The target is a sulfurtransferase TusA family protein from Maribrevibacterium harenarium.

Target sequence: MVMLQTELEYDLLVDAREDRCPMPLLKAKLALAKCQPGQIICLMATDEGSLQDVPRYLDMVSHRLLEQAMVEDCCYFLIEKGVA

Starting antibody Fv, numbered sequentially along each chain: VH: DVQLQESGPSLVKPSQTLSLTCSVTGDSVSSRGWSWIRKFPGNRLEYMGYVFKSGRTKYNPSLKSRISITRDTSKNQYYLDLNSVTTEDTATYYCANRRPQYWGQGTLVTVSA VL: DIVLTQSPATLSVTPGNSVSLSCRASQSVDDAVHWYQQKSHESPRLLIKAASTRDSGIPSRFSGSGSGTDFTLSINSVETEDFGMYFCQQYYMVPFTFGGGTKLEIK

Predicted starting complex, target first:
């Protein structure tokens, strides 16, 4: 719900809680394309596939996963826009 | 039961720095993020900025480096400094948590020669 | 910055009647909108979280709806203690922004 954002350090919230793979990752990619380096998105997802897909993608790009946690069946990811 | 209380001057002259203190009780100032919000005459609210649990800060770009938010864990307080004030900075200033949900009572600061 | 436009600016209502307050965002903010009530000489009070979830202790006559750009706060059977200012706030993108407010007053 909303409790994920109370203490999270983000510039842009990306709500993919009602989406299934691959949409959470696609929404994250689109949001990061709009960010400046150093800006942080908070991706919220419930899809089980996203738990693996998002970290796997981040291993292949310059963006950084700062934090990943599960709260009330919602997984959140704090992702910092990197420099290419 | 988190409680927040603003303190500081009620009158500041133009070009000076407005400095306010928020005293936090019922929680540690280092255990969560905190913010400053102000309400102008005419009821417009502005989210000024916040300090995260980590100590890192984010400020509203409209304040253009005039703003600084700091904290002191030994006093359990966090602070607002707003530099180079003008009469347009006259507002009621609130400390709050980040959402916000917990608010101080607010303190009116008038900027006037 | 995301601009939230609230309408009407002032809403006059007789106690017992129901009202709806509008908040429109300049771009989609998904459901990342909170609603606040502020009475004279008081701090704002959180009413509705995430467009539709009542905060703890908020009477059931308050409800919220909407997503994307259009949001509504509804008050069924307005009571005398409900008069005051109402603000929406987005937390989708920094800087967080508030709407200009709607004043709910006795008719």
């Amino acid at each position: 719900m909303v409790m994920l954002q109370t203490e999270l350090e983000y510039d842009l919230l990306v709500d993919a809680r009602e989406d299934r793979c691959p949409m959470p990752l696609l929404k994250a990619k689109l949001a990061l394309a709009k960010c400046q380096p150093g800006q942080i998105i908070c991706l919220m997802a419930t899809d089980e596939g996203s738990l693996q897909d998002v970290p796997r993608y981040l291993d292949m790009v310059s963006h950084r996963l700062l934090e990943q946690a599960m709260v009330e069946d919602c997984c959140y990811f704090l992702i910092e826009k990197g420099v290419a | 039961d988190v409680q927040l209380q603003e303190s500081g001057p009620s009158l500041v002259k133009p070009s000076q720095t407005l400095s306010l203190t928020c005293s936090v009780t019922g929680d540690s100032v280092s255990s969560r993020g905190w913010s400053w919000i102000r309400k102008f005459p005419g009821n417009r609210l502005e989210y000024m900025g916040y300090v995260f649990k980590s100590g890192r800060t984010k400020y509203n770009p409209s304040l253009k480096s005039r703003i600084s938010i700091t904290r002191d864990t030994s006093k359990n307080q966090y602070y607002l400094d707003l530099n180079s004030v003008t009469t347009e900075d006259t507002a009621t200033y609130y400390c709050a948590n980040r959402r916000p949900q917990y608010w101080g009572q607010g303190t009116l600061v008038t900027v006037s020669a | 910055d995301i601009v939230l436009t609230q309408s009407p600016a002032t809403l006059s209502v007789t106690p017992g009647n129901s009202v709806s307050l509008s908040c429109r965002a300049s771009q989609s903010v998904d459901d990342a909108v909170h609603w606040y009530q502020q009475k004279s000489h008081e701090s704002p009070r959180l009413l509705i979280k995430a467009a539709s979830t009542r905060d703890s202790g908020i009477p059931s006559r308050f409800s919220g709806s909407g997503s994307g750009t259009d949001f509504t706060l509804s008050i069924n059977s307005v009571e005398t203690e409900d008069f005051g200012m109402y603000f929406c706030q987005q937390y989708y993108m920094v800087p967080f922004t508030f709407g200009g407010g709607t004043k709910l007053e006795i008719k």

All the structures and binding outcomes here come from a model, and none has been measured.

Heavy F52R, in CDR-H2, is predicted to be harmful. Phe52 rests against target Glu9, and arginine keeps that contact while adding a salt bridge to target Asp11. The contacts alone don't explain the setback, though a rigid ring may cover Glu9 better than a flexible, charged side chain. The starting design remains the parent sequence.

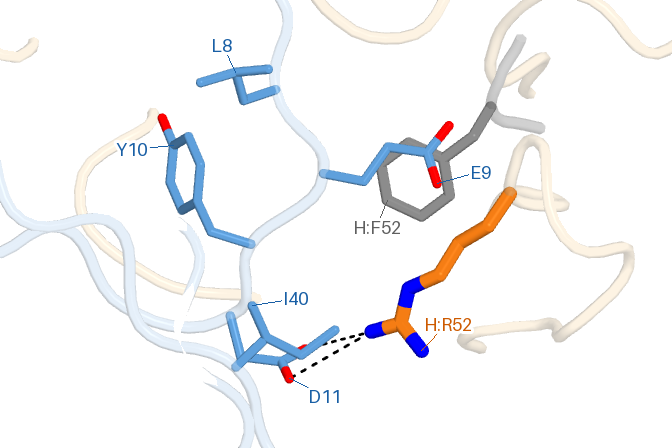
Heavy F52R near target Glu9, Asp11 and Ile40, with the old side chain gray, the new one orange and the target residues blue. Each close-up shows one of several predicted models, with close polar atoms joined by dashes; some don't hold up in repeat predictions, and the text doesn't count them.

In CDR-L3, light Y91I is predicted to be very harmful. Tyr91 lies against target Gln5 and Leu13, and its backbone hydrogen-bonds to target Tyr10. Isoleucine keeps only the backbone bond, and heavy Arg56 also loses its packing against target Glu9. A short, β-branched side chain probably cannot fill the space of the aromatic ring, and Tyr91 stays.

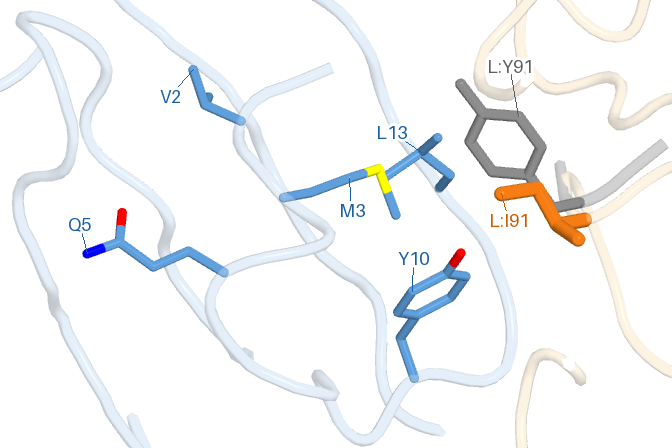
Light Y91I beside target Gln5, Tyr10 and Leu13.

The charge reversal heavy R56E, in CDR-H2, is predicted to be harmful. Arg56 runs along target Glu9 and forms a salt bridge with it, whereas glutamate only grazes that residue. Trading an ion pair for two nearby carboxylates is the likely cost, and the arginine is kept.

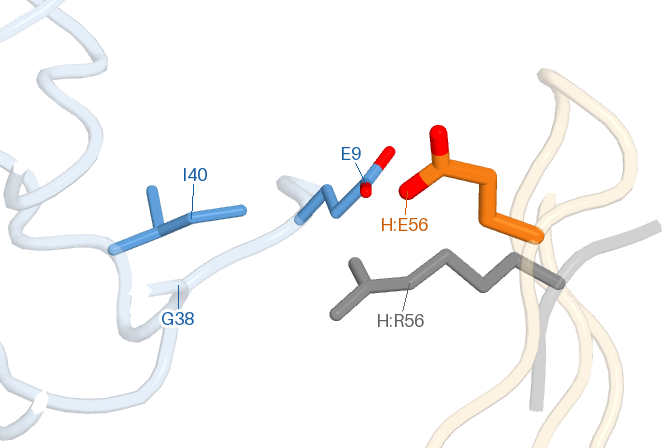
Heavy R56E with target Glu9, Gly38 and Ile40.

Light F96S, in CDR-L3, is predicted to be severely harmful and is discarded. Phe96 sits against target Tyr10 in the parent sequence. With serine there, the antibody cannot be placed reliably on the target, so there are no new contacts to interpret. The ring-to-ring contact may be an anchor that a small polar residue cannot supply.

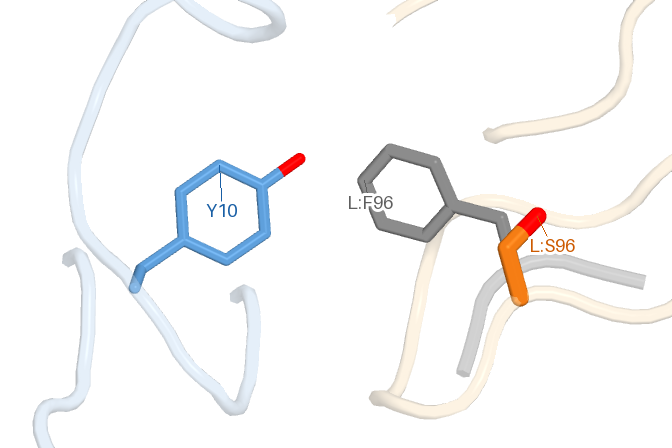
Light F96S next to target Tyr10.

Light A50W puts a large ring into CDR-L2 and is predicted to be harmful. Ala50 hardly reaches target Val2, while tryptophan meets target Gln5, Leu13 and Arg17. Across the interface, however, heavy Arg56 stops packing against target Glu9. The bulk may disturb how the antibody sits, offsetting the added surface, and the parent sequence keeps its alanine.

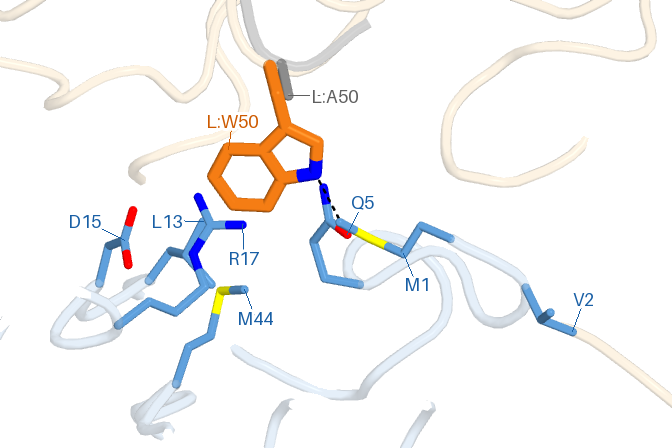
Light A50W among target Val2, Gln5, Leu13 and Arg17.

Back in CDR-L3, light Y91L is predicted to be harmful, though less so than isoleucine. Leucine likewise keeps the backbone bond to target Tyr10 and gives up the packing on target Gln5 and Leu13. Heavy Arg56 loses its packing on target Glu9, as does light Lys49 on target Val2.

New polar contacts may soften the loss: heavy Arg56 pairs with target Asp11, heavy Asn97 hydrogen-bonds to target Glu7, and heavy Arg99 bonds to the backbone of target Gln5. Still, neither aliphatic residue matches the tyrosine, which is retained.

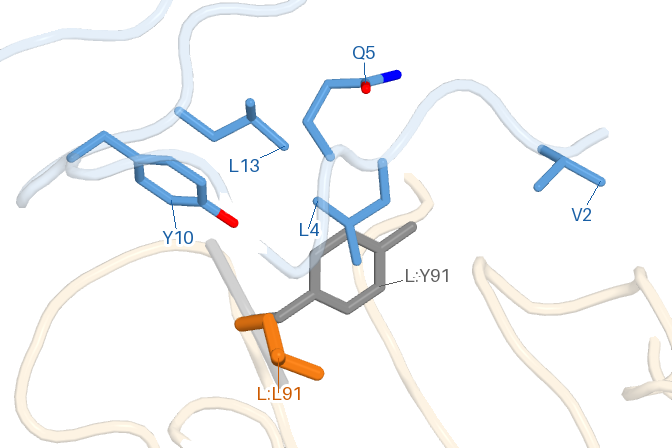
Light Y91L with target Gln5, Tyr10 and Leu13.

Heavy K58R, in CDR-H2, is predicted to be helpful. Lys58 already forms a salt bridge with target Asp11. Arginine keeps it, packs against the same residue and hydrogen-bonds to the backbone of target Gly38. Since the charge is unchanged, the gain probably comes from the broad guanidinium group and its extra hydrogen-bond donors. Heavy Arg56 loses its packing on target Glu9 and now lies near the like charge of target Arg64, but on balance this variant becomes the parent sequence.

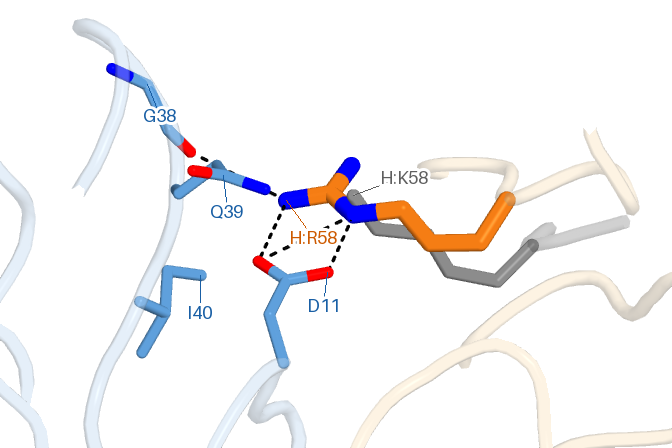
Heavy K58R near target Asp11 and Gly38.

The same exchange elsewhere in CDR-H2, heavy K53R, is predicted to be harmless, with no real gain. Lys53 has no stable contact with the target, and arginine only brushes target Glu9 and Glu67. The backbone of heavy Gly33 picks up a hydrogen bond to target Glu7, while heavy Arg58 loses its bond to target Gly38. These changes may cancel, and the mutation is not adopted.

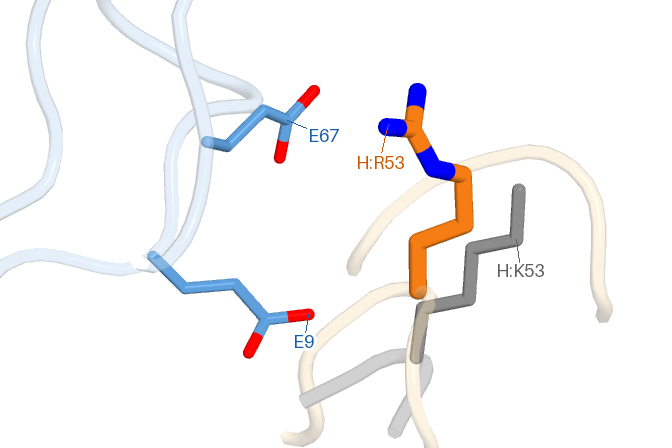
Heavy K53R with target Glu9 and Glu67.

In CDR-H3, heavy R98F is predicted to be helpful. Arg98 hydrogen-bonds to the backbone of target Leu8 and Tyr10 in the parent sequence, whereas phenylalanine lays its ring against target Glu9 and Tyr10. Glu9 also changes partners, giving up its bonds with heavy Ser54 and Arg56 for hydrogen bonds from the backbone of heavy Gly33 and Lys53. Heavy Phe52 now reaches target Ile40.

Removing a positive charge beside an acidic loop may seem odd, but the ring plausibly covers the loop's nonpolar atoms while backbone amides satisfy the carboxylate. R98F joins K58R in the parent sequence.

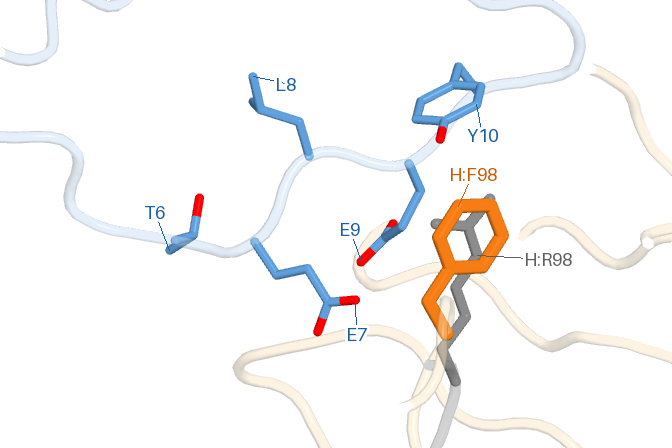
Heavy R98F alongside target Leu8, Glu9 and Tyr10.

Heavy P100G, further along CDR-H3, is predicted to be harmful. Neither residue makes a lasting target contact, and the only addition is packing of heavy Arg99 against target Glu7, so the contacts offer no clear cause. Proline may hold the loop in a shape that glycine lets relax, and it stays.

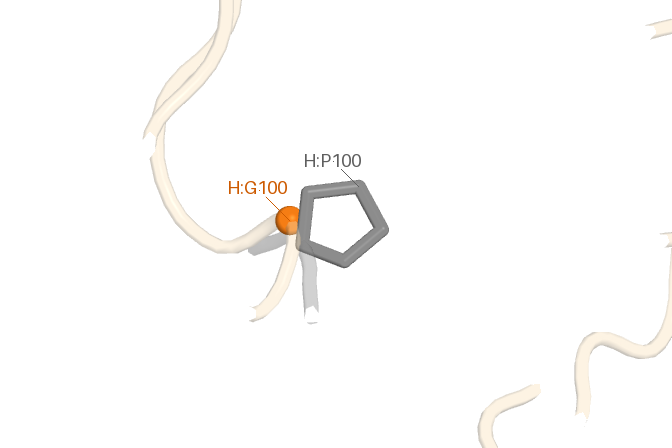
Heavy P100G, with no target residue close enough to draw.

A variant combining heavy N97Y in CDR-H3 with light Y92L and F96L in CDR-L3 is predicted to be very harmful. Heavy Tyr97 loses the hydrogen bond that asparagine makes to target Glu7, and light Leu96 loses the contact with target Tyr10. Light Leu92 preserves both the packing on target Leu12 and Leu13 and the backbone bond with Leu13.

The antibody shifts on the target. Target Glu9 leaves the heavy-chain backbone and returns to heavy Ser54 and Arg56, heavy Phe52 parts from target Ile40, and heavy Arg99 meets target Thr6. Losing the light Phe96 ring is a plausible cause given F96S, but the three effects cannot be separated. None of the mutations is kept.

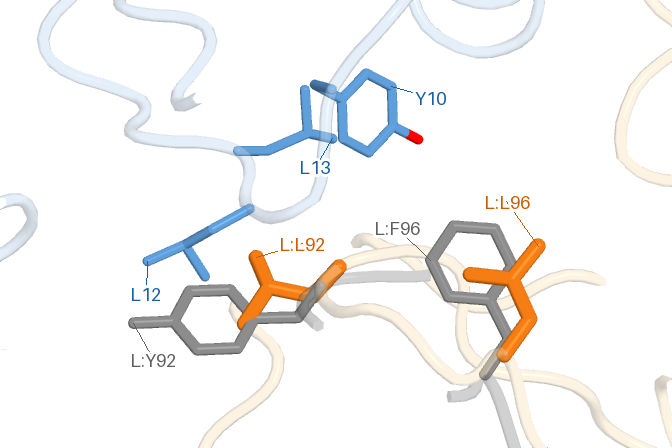
Light Y92L and F96L with target Tyr10, Leu12 and Leu13.

Together, light D30S and D31Y in CDR-L1 and Y91F in CDR-L3 are predicted to be harmless but no improvement. Both aspartates sit near the like charge of target Asp15, although Asp31 also pairs with target Arg17. Ser30 now touches and hydrogen-bonds to Asp15, and Tyr31 trades the salt bridge for packing on target Met1, Arg17 and Met44.

Against that, light Phe91 keeps its backbone bond to target Tyr10 but loses target Leu13. Heavy Lys53 loses a salt bridge it has by now formed with target Glu67, and heavy Phe98 comes off target Tyr10. Gains and losses appear to balance, and the parent sequence is unchanged.

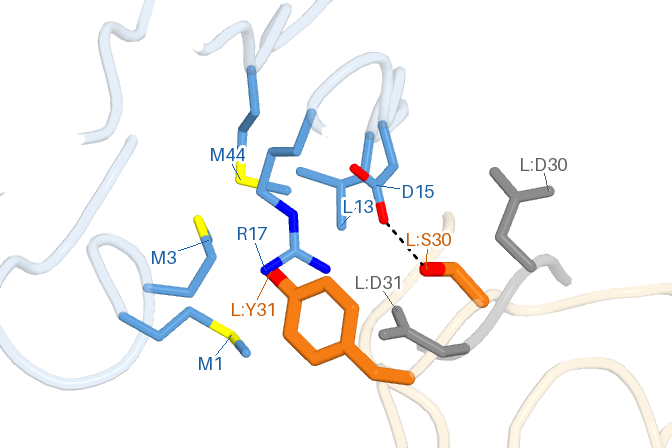
Light D30S and D31Y near target Met1, Asp15, Arg17 and Met44.

Heavy R32A, K53R and F98S, one in each heavy CDR, are jointly predicted to be strongly harmful. Arg32 packs and forms a salt bridge with target Glu7, which alanine scarcely reaches. Ser98 gives up the ring's contacts with target Glu9 and Tyr10 and merely skims Glu7. Heavy Gly33 loses its bond to Glu9, and heavy Arg56 its packing on target Ile40.

Arg53 keeps the lysine's contacts and adds packing and a salt bridge with target Glu9, without rescuing the variant. Removing Phe98 is a likely contributor given its earlier benefit, though it is not isolated here. The whole set is dropped.

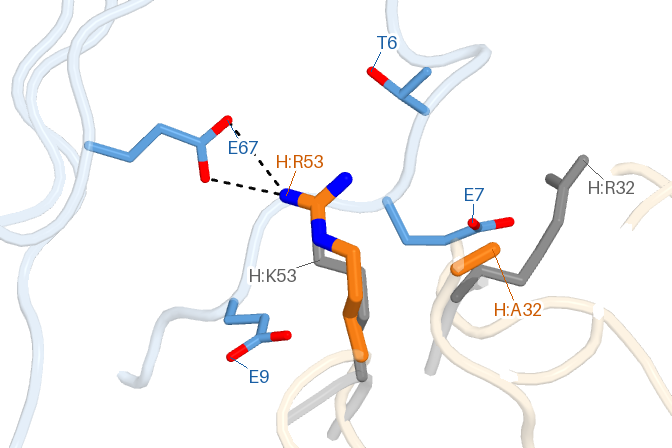
Heavy R32A and K53R with target Glu7, Glu9 and Glu67.

Light D31K reverses a charge in CDR-L1 and is predicted to be harmless, leaving things about level. Lysine finds no steady partner, so the salt bridge to target Arg17 disappears along with the repulsion from target Asp15. Light Asp30 is also no longer close to Asp15, while heavy Arg32 and Asn97 lose their polar contacts with target Glu7. The relief may offset the lost bonds, and Asp31 stays.

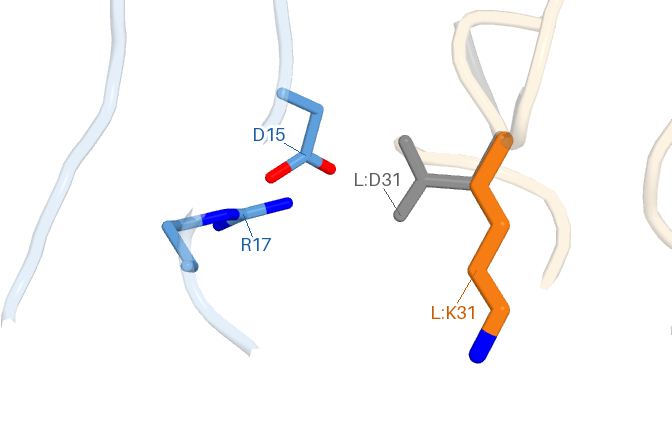
Light D31K beside target Asp15 and Arg17.

The combination of heavy S30T in CDR-H1, heavy K53R in CDR-H2 and light Y92H in CDR-L3 is predicted to be helpful. Heavy position 30 makes no consistent target contact with either residue. Heavy Arg53 retains the lysine's backbone bond to target Glu9 and salt bridge to target Glu67, and adds packing and a salt bridge with Glu9 plus a hydrogen bond to the backbone of target Glu7. Light His92 keeps the contact with target Leu12 and the backbone pairing with target Leu13, but exchanges packing on Leu13 for a side-chain hydrogen bond to its backbone.

Arg53 may be better placed now that Phe98 is present, but no variant isolates that effect, so the credit belongs to the set. All three mutations are carried forward.

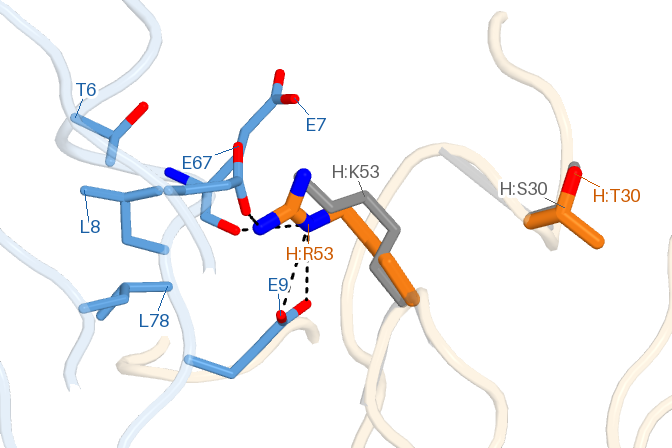
Heavy S30T and K53R near target Glu7, Glu9 and Glu67.

This variant is the best overall, carrying heavy S30T, K53R, K58R and R98F with light Y92H. It is predicted to be a large improvement on the start, and its interface is modelled with confidence.

Final sequence: VH: DVQLQESGPSLVKPSQTLSLTCSVTGDSVTSRGWSWIRKFPGNRLEYMGYVFRSGRTRYNPSLKSRISITRDTSKNQYYLDLNSVTTEDTATYYCANFRPQYWGQGTLVTVSA VL: DIVLTQSPATLSVTPGNSVSLSCRASQSVDDAVHWYQQKSHESPRLLIKAASTRDSGIPSRFSGSGSGTDFTLSINSVETEDFGMYFCQQYHMVPFTFGGGTKLEIK

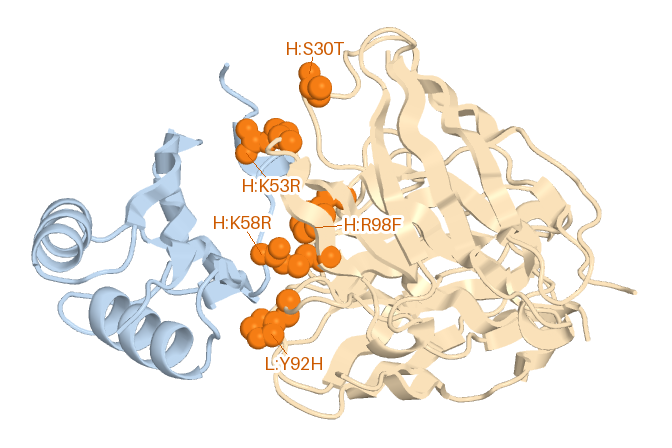
The whole final complex, with the target pale blue, the antibody pale orange and the side chains that differ from the start as orange spheres.

The predictions favor a binder that grips the target from Glu7 to Leu13, with aromatic rings at the centre. Heavy Phe52 and Phe98 cover target Glu9, heavy Phe98 and light Phe96 meet target Tyr10, and light Tyr91 rests on target Leu13. Backbone hydrogen bonds support them, from heavy Gly33 and Arg53 to target Glu9 and from light Tyr91, His92 and Val94 to target Tyr10, Leu13 and Asp11. Around this core, they favor arginines that reach the target's acids: heavy Arg53 to Glu9 and Glu67, heavy Arg56 to Glu80 and heavy Arg58 to Asp11. Light positions 30 and 31 appear tolerant of change.

The predictions disfavor small or aliphatic replacements for the rings at light 91 and 96, arginine at heavy 52, glutamate at heavy 56, tryptophan at light 50 and glycine at heavy 100. Although the site is acidic, positive charge is favored around the aromatic core and not in place of it.